Nanobody designs against a GRAM domain-containing protein

The target was a GRAM domain-containing protein from Paenibacillus pini, possibly a single domain of it. Its site combined strand residues, including an exposed stretch of backbone, with neighbouring loops bearing hydrophobic and charged side chains.

Target sequence: MQMKTTGEILLTKPANLFRGMEAVGGKLKITGDRVIFNATRLNVQRDSLEIPMSDIQEVERRNTLRIVPNGITIKLRSGKEYRFVIKDRDQVIELIHNKIGK

Starting nanobody sequence: DVQLVESGGGLVHPGGSLRLSCAASGRTSSLGSMGWFRQAPGKDREFVAAILLRSGNTYYADSVQGRFTISRDNDKNSVYLQMNSLKPEDTAVYYCAAVPYALVSPDSSFWLYWGRGTQVTVSS

A model of the two together, with the target as the first chain:
């Protein structure tokens, strides 16, 4: 069951989520207890991605794109990783680190 | 660096057709997506269509779906926009854009390389 938190949205930024070799554009939102990604209408899949803060082990600046800045990797305790290109990545990293105690 | 050059714009009557071309040159081997945006006078630049260069998958704005077709010629580092059933509201400067990864997004701020544009005018 996918549930959206009742918490206030603290930050919304344009972002691209990598699904394998392809990136899909959308918005990344941060609440007190979740990182949420919603893809734009143009994408074939319109599913949301929700990551509880408690599932996050680490968030790092990691970008394998040679000339595109602003990459991050969110590493989950399960070993799952999500790669994004995101506007103002340092602001996003700082906020997530704050919520996960880093 | 990558340079994009559009061609094929012009004046056409409503219901007519045009084919736009965009040739890429320079460091083209790393490009993942190419696409088209357009800008009418007094309006923001809007997404039209894009193609993922490796897979050939295509995506369109709702306003052009079924009328416009994007295609590629990888040997010529080029993409094309076939525009059929043109309407006066399609009047705009059309810009070719590209990015060095496979991207599906209408958000122009993530597209890194831009052409100078080609004018399309649909008028009786």
């Amino acid at each position: 069951m996918q549930m959206k938190t009742t918490g206030e949205i603290l930050l919304t930024k344009p972002a691209n989520l990598f699904r394998g070799m392809e990136a899909v554009g959308g918005k990344l939102k941060i609440t007190g207890d979740r990182v949420i990604f919603n893809a734009t209408r143009l994408n074939v899949q319109r599913d949301s991605l929700e990551i509880p803060m408690s599932d996050i082990q680490e968030v790092e600046r990691r970008n394998t794109l040679r000339i595109v800045p602003n990459g991050i990797t969110i590493k989950l305790r399960s070993g799952k990783e999500y790669r994004f290109v995101i506007k103002d990545r340092d602001q996003v990293i700082e906020l997530i680190h704050n919520k996960i105690g880093k | 660096d990558v340079q994009l050059v559009e061609s094929g714009g012009g004046l056409v009557h409503p219901g007519g057709s045009l084919r736009l071309s965009c040739a890429a040159s320079g460091r083209t081997s790393s490009l993942g997506s190419m696409g088209w945006f357009r800008q009418a006078p007094g309006k923001d630049r809007e997404f039209v269509a894009a193609i993922l260069l490796r897979s050939g998958n295509t995506y369109y704005a709702d306003s052009v779906q079924g009328r416009f077709t994007i295609s590629r010629d990888n040997d010529k580092n080029s993409v094309y926009l076939q525009m059929n059933s043109l309407k006066p509201e399609d009047t705009a400067v059309y810009y070719c854009a590209a990015v060095p990864y496979a991207l599906v997004s209408p958000d122009s701020s993530f597209w890194l390389y831009w052409g100078r544009g080609t004018q399309v005018t649909v008028s009786s």

Residues are numbered sequentially along each chain, without an antibody numbering scheme. The nanobody bound mainly through CDR3 in the starting model, while framework F47 lay against target L42 and framework D62 formed a salt bridge with target R41. All structures and binding changes here were computed, not measured. Each design was built on and compared with the incumbent, the best design up to that point, and edited positions are always the binder's.

The first design was V104N+F110Y, both in CDR3. V104 had made backbone hydrogen bonds with target A23 and G25, and F110 had rested on target P14, A15, N16, V85 and K87. The design underperformed in silico by a wide margin and could not be placed reliably. Both edits added polarity, which may have been costly to bury.

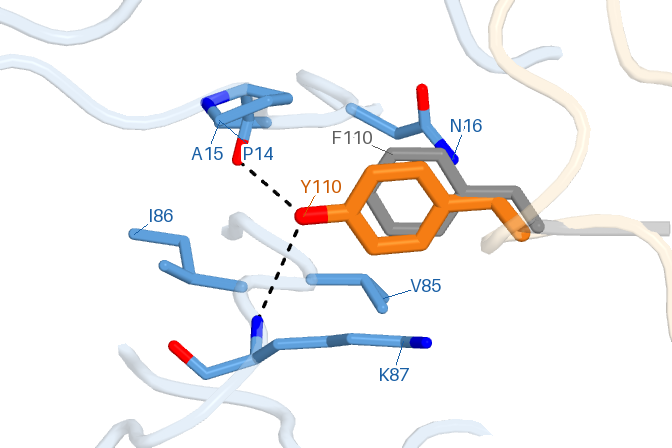
F110Y near target P14, A15, N16, V85 and K87, with the old side chain gray, the new one orange and target residues blue. In every panel, a dashed line is a polar contact in that particular model; a bond that most other predictions lack is treated as absent in the text.

L103V+S105N changed a CDR3 leucine that touched target N16 and A23 and a serine that only grazed N16 and G25. It performed about level with the incumbent and was not kept. V103 added contact with target V24, and N105 hydrogen-bonded to target N16 and the A15 backbone. However, V104 lost its backbone bonds, as did S109 with target K87, so gains and losses may have cancelled.

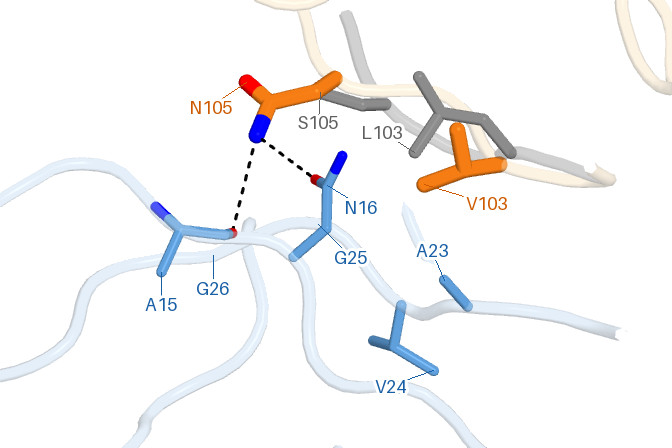
L103V+S105N beside target A15, N16, A23, V24, G25 and G26.

L103P+S109L replaced the same leucine and the CDR3 serine that had a backbone hydrogen bond to target K87. This pair underperformed heavily in silico, leaving no trustworthy complex. Proline lacks a backbone NH and restricts the chain, so it may have distorted the segment running along target A23, though S109L could also have contributed.

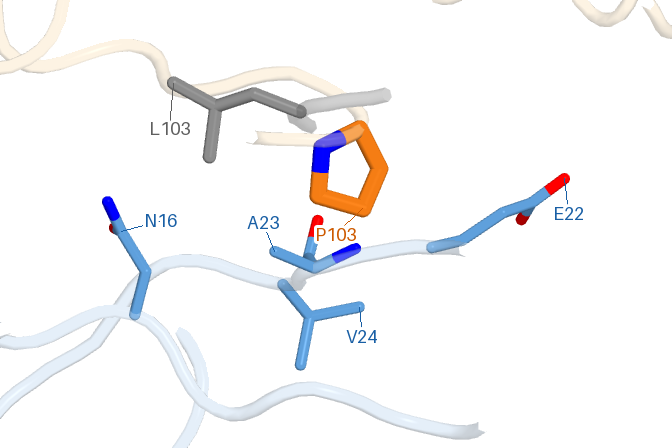
L103P laid onto the earlier design's pose, near target N16, E22, A23 and V24.

In P106R+F110W, the CDR3 proline had lain against target T40 and L42, and F110 on the patch around target P14 and V85. The result badly underperformed the incumbent in silico, and its binding position was uncertain. Arginine near target R41 may have been repelled, and tryptophan may have been too large for the patch.

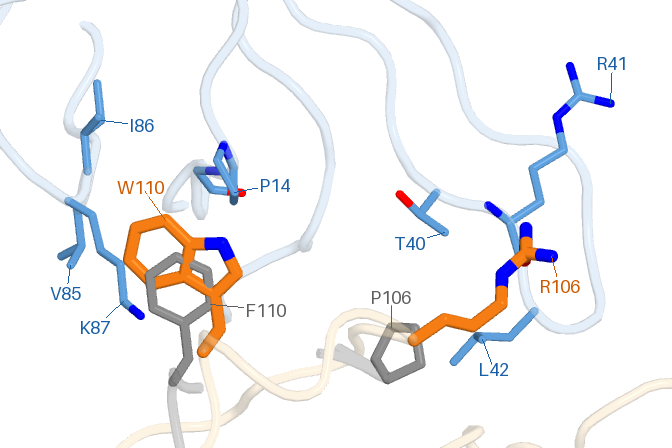
P106R+F110W with target T40, R41, L42, P14, V85 and K87.

S109F+F110N altered the adjacent binder residues that met target K87, moving the aromatic ring one place earlier. It underperformed in silico and gave no dependable structure. Asparagine probably covered the largely nonpolar patch poorly, and a ring at 109 may not have reached it.

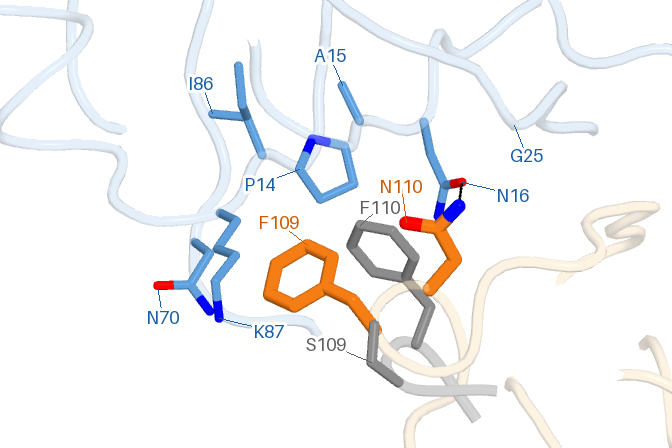
S109F+F110N near target P14, A15, N16, I86 and K87.

N57R+P106D paired a CDR2 residue that had no stable target contact with the proline beside target T40 and L42. The design outperformed the incumbent in silico and replaced it. R57 formed a salt bridge with target E22, while D106 kept the contact with target L42. The new charge pair may have helped, as may an acid near target R41, but neither edit was tested alone.

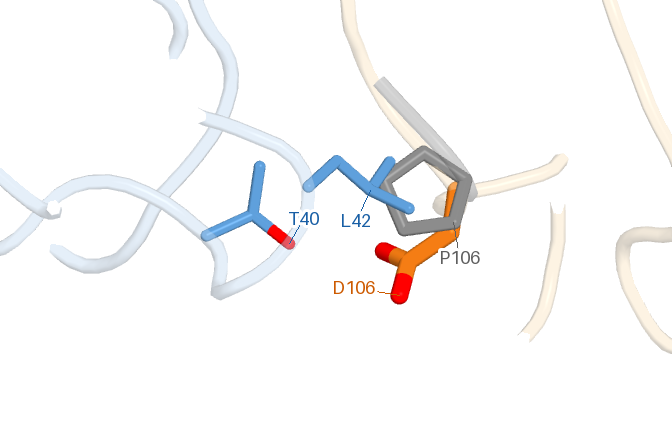
P106D beside target T40 and L42.

L52G+L103M removed a CDR2 side chain that leaned on target E22 and lengthened the one touching target N16 and A23. In silico it underperformed severely, with no credible docked arrangement. Glycine may have loosened CDR2, or methionine may have fitted poorly against the strand.

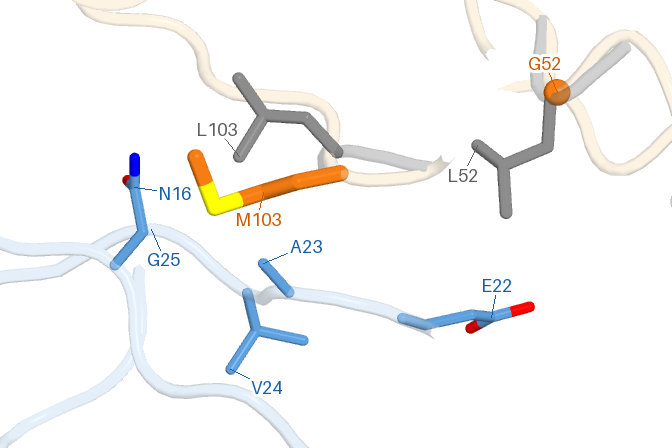
L52G+L103M laid onto the earlier design's pose, near target N16, E22, A23 and V24.

A102G+F110M made two CDR3 side chains less bulky. A102 had touched target E22 and bonded backbone to backbone with A23, and F110 still covered the P14 patch. This design outperformed in silico and became the incumbent. G102 kept the backbone bond, and M110 touched target P14, A15 and N16. Binder D107 gained a salt bridge with target K27, and V104 reached target L42, while L52 and R57 let go of target E22 and S109 lost its bond to K87. More flexible residues plausibly let the loop settle differently, a gain that did not require the R57 salt bridge.

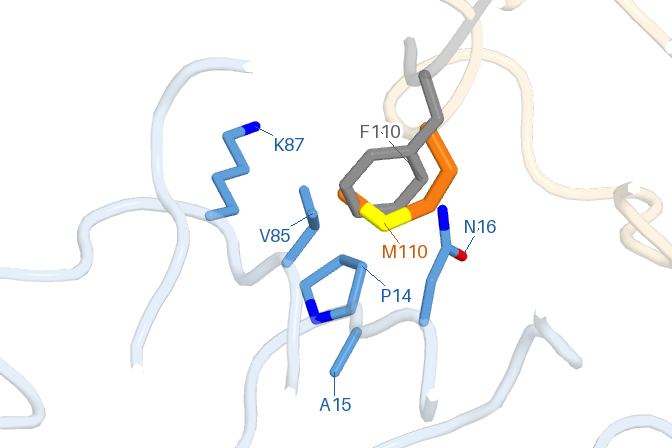
F110M against target P14, A15, N16, V85 and K87.

L103P+S105G changed the leucine on target N16 and A23 and a serine that now brushed target N16, G25, T40 and L42. It greatly underperformed the incumbent in silico, and no convincing complex emerged. Both designs with P103 had now fared this way, suggesting that the loop could not accommodate proline there.

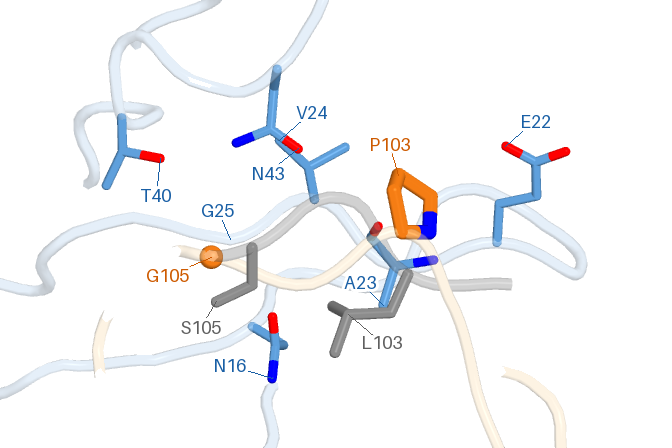
L103P+S105G near target N16, A23, V24, G25 and T40.

Next came P100T+G102Q in CDR3, where P100 had rested on target I67 and V68 and G102 had bonded to the A23 backbone. The design underperformed in silico. Yet T100 hydrogen-bonded to the target I67 backbone, Q102 touched target E22, binder L52 and R57 regained E22, and D106 bonded to target T40. These added contacts did not explain the decline; losing proline's rigidity or glycine's freedom may have mattered more.

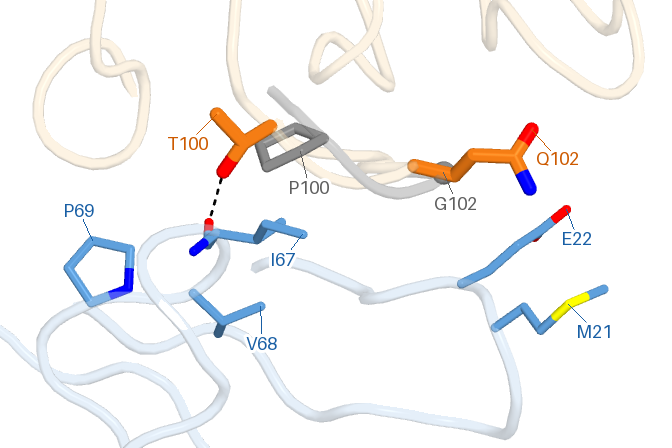
P100T+G102Q with target M21, E22, I67, V68 and P69.

L103V+S105N was then applied to the current incumbent, where L103 still touched target N16 and A23 and S105 made only glancing contacts. This time it outperformed in silico and was carried forward. V103 again added target V24. N105 lay on target G25 and hydrogen-bonded to N16 and the backbones of A15 and G26, and D106 bonded to target T40. V104 gave up its backbone bonds and its contact with target L42. The G26 and T40 bonds, not gained in the earlier attempt, suggested that the intervening edits had positioned the loop better for this pair.

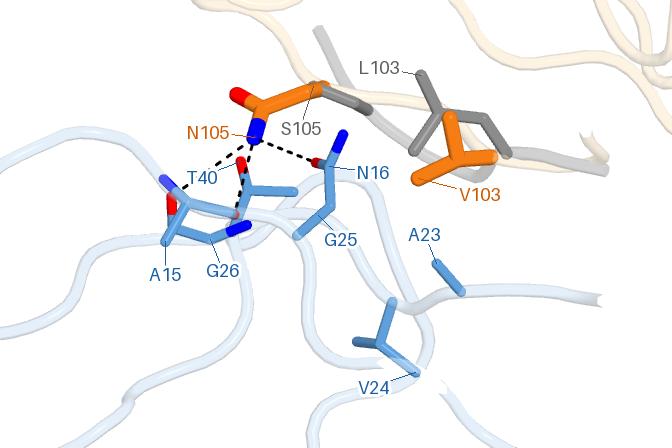
L103V+S105N among target A15, N16, A23, V24, G25, G26 and T40.

Y101F+N105F changed the CDR3 tyrosine that hydrogen-bonded to target N16 and nestled against F18, A23, L65 and V68, along with the new asparagine at 105. The pair underperformed sharply in silico and had no reliable binding geometry. Both edits removed a hydrogen-bonding partner for target N16, a likely cost, and a ring at 105 may also have crowded the strand.

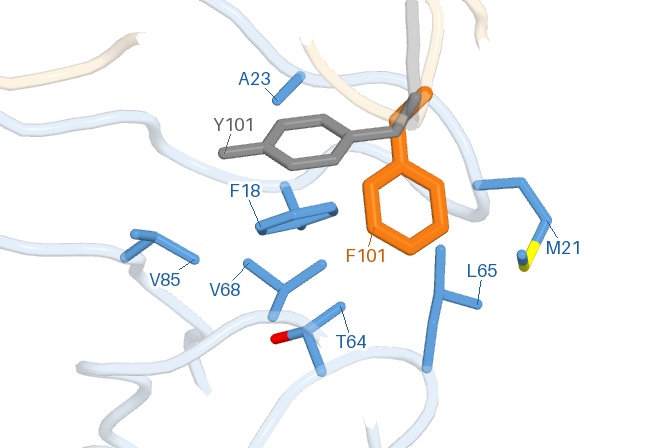
Y101F laid onto the earlier design's pose, near target F18, A23, L65 and V68.

S30T+Y113F involved a CDR1 serine with no lasting target contact and a CDR3 tyrosine that skimmed target I67. Performance in silico was essentially unchanged, and the incumbent stayed. T30 grazed target I67 and F113 made no stable contact, consistent with both being peripheral. Binder R27 came near the like-charged target R66 and D62 lost its salt bridge with target R41, without an evident net penalty.

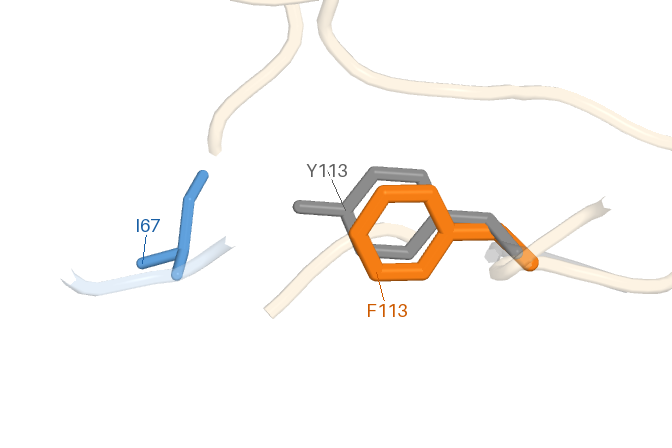
Y113F near target I67.

In R54G+V104Q, the CDR2 arginine had made no persistent contact, and V104 had only lightly met target G25, T40 and L42. This design underperformed the incumbent in silico. Q104 made a backbone bond with target G25 and touched N43, but binder F47 left target L42, and the bonds from N105 to target G26 and from D106 to T40 disappeared. The longer side chain may have displaced its neighbours, although an effect of G54 could not be excluded.

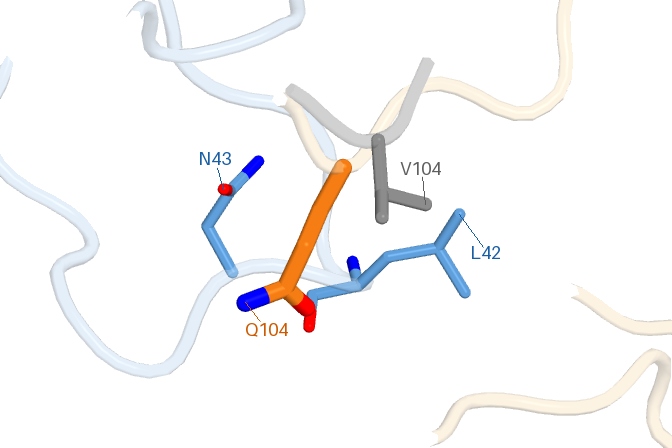
V104Q beside target L42 and N43.

L112I+Y113R changed the end of CDR3, where L112 lay on target P69 and Y113 just reached target I67. It roughly matched the incumbent in silico and was set aside. I112 only brushed target V68 and R113 held no contact, so this edge of the interface appeared tolerant.

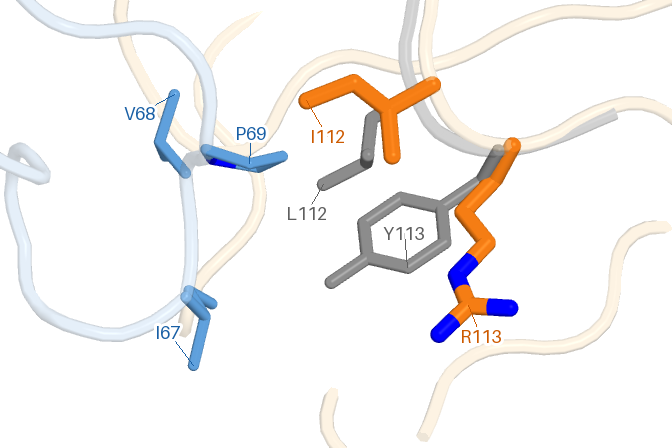
L112I+Y113R near target I67, V68 and P69.

V103N+N105H replaced the valine on target N16, A23 and V24 and the asparagine bonded to A15, N16 and G26. It underperformed in silico by a large margin. N103 hydrogen-bonded to target N16 but lost the valine's packing. H105 kept the bonds to the target backbone but not to N16, and D106 lost target T40. A new polar contact apparently could not make up for the lost nonpolar cover and the altered network.

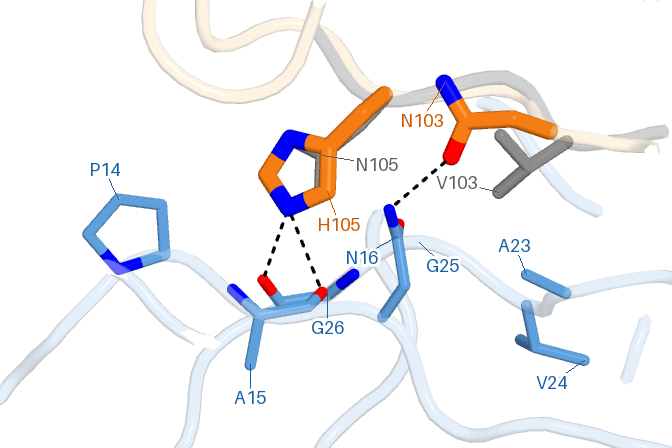
V103N+N105H with target P14, A15, N16, A23, V24, G25 and G26.

Y101R+L112I changed the tyrosine seated among target N16, F18, A23, L65 and V68 and the leucine on target P69. In silico, the design underperformed drastically. R101 kept only target F18 and L65, and I112 touched V68. Binder P100, M110 and D62 lost target I67, N16 and R41, respectively. Because L112I had been tolerated alongside Y113R, the likelier cause was a charge replacing the ring in a hydrophobic spot.

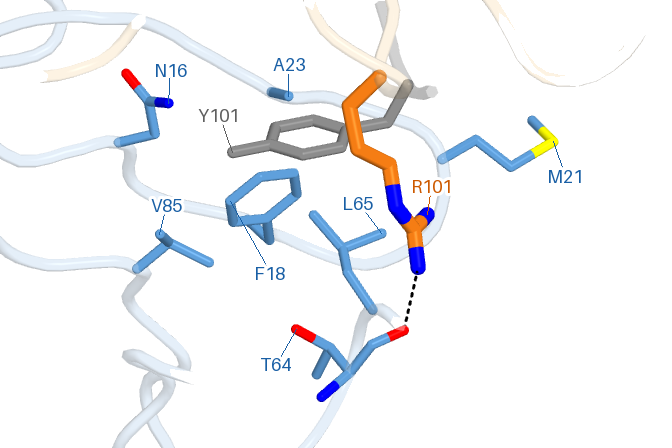
Y101R among target N16, F18, A23, L65 and V85.

The best design overall carried N57R+A102G+L103V+S105N+P106D+F110M. It far outperformed the starting nanobody in silico, and its interface was predicted with confidence.

Final nanobody sequence: DVQLVESGGGLVHPGGSLRLSCAASGRTSSLGSMGWFRQAPGKDREFVAAILLRSGRTYYADSVQGRFTISRDNDKNSVYLQMNSLKPEDTAVYYCAAVPYGVVNDDSSMWLYWGRGTQVTVSS

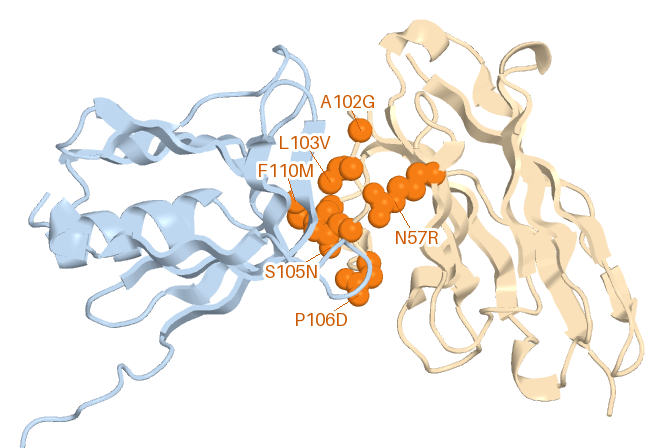
The whole final complex, with the target pale blue, the binder pale orange and side chains that differ from the start as orange spheres.

Although every edit was tested in a pair, the predictions favored a consistent CDR3 surface. At binder position 101 they favored tyrosine, with its ring against target F18, L65 and V68 and a hydrogen bond to N16, flanked by P100 on target I67 and G102 on the A23 backbone. Position 103 suited a compact hydrophobe over target A23 and V24, and 105 an asparagine bonding to target A15, N16 and G26. Flexible, nonpolar methionine at 110 covered target P14 and V85. Acids at binder 106 and 107 met target T40 and K27, while framework F47 and CDR2 Y59 lay against target L42.

The predictions disfavored designs with proline, methionine or asparagine at 103, polar amides at 104, rings at 105, arginine at 101 or 106, large hydrophobes at 109, and tyrosine, tryptophan or asparagine at 110. Positions 30, 112 and 113 seemed tolerant, and contact with target E22 seemed optional. Above all, they favored a loop that satisfied target N16 and the nearby backbone while keeping the adjoining nonpolar surface covered.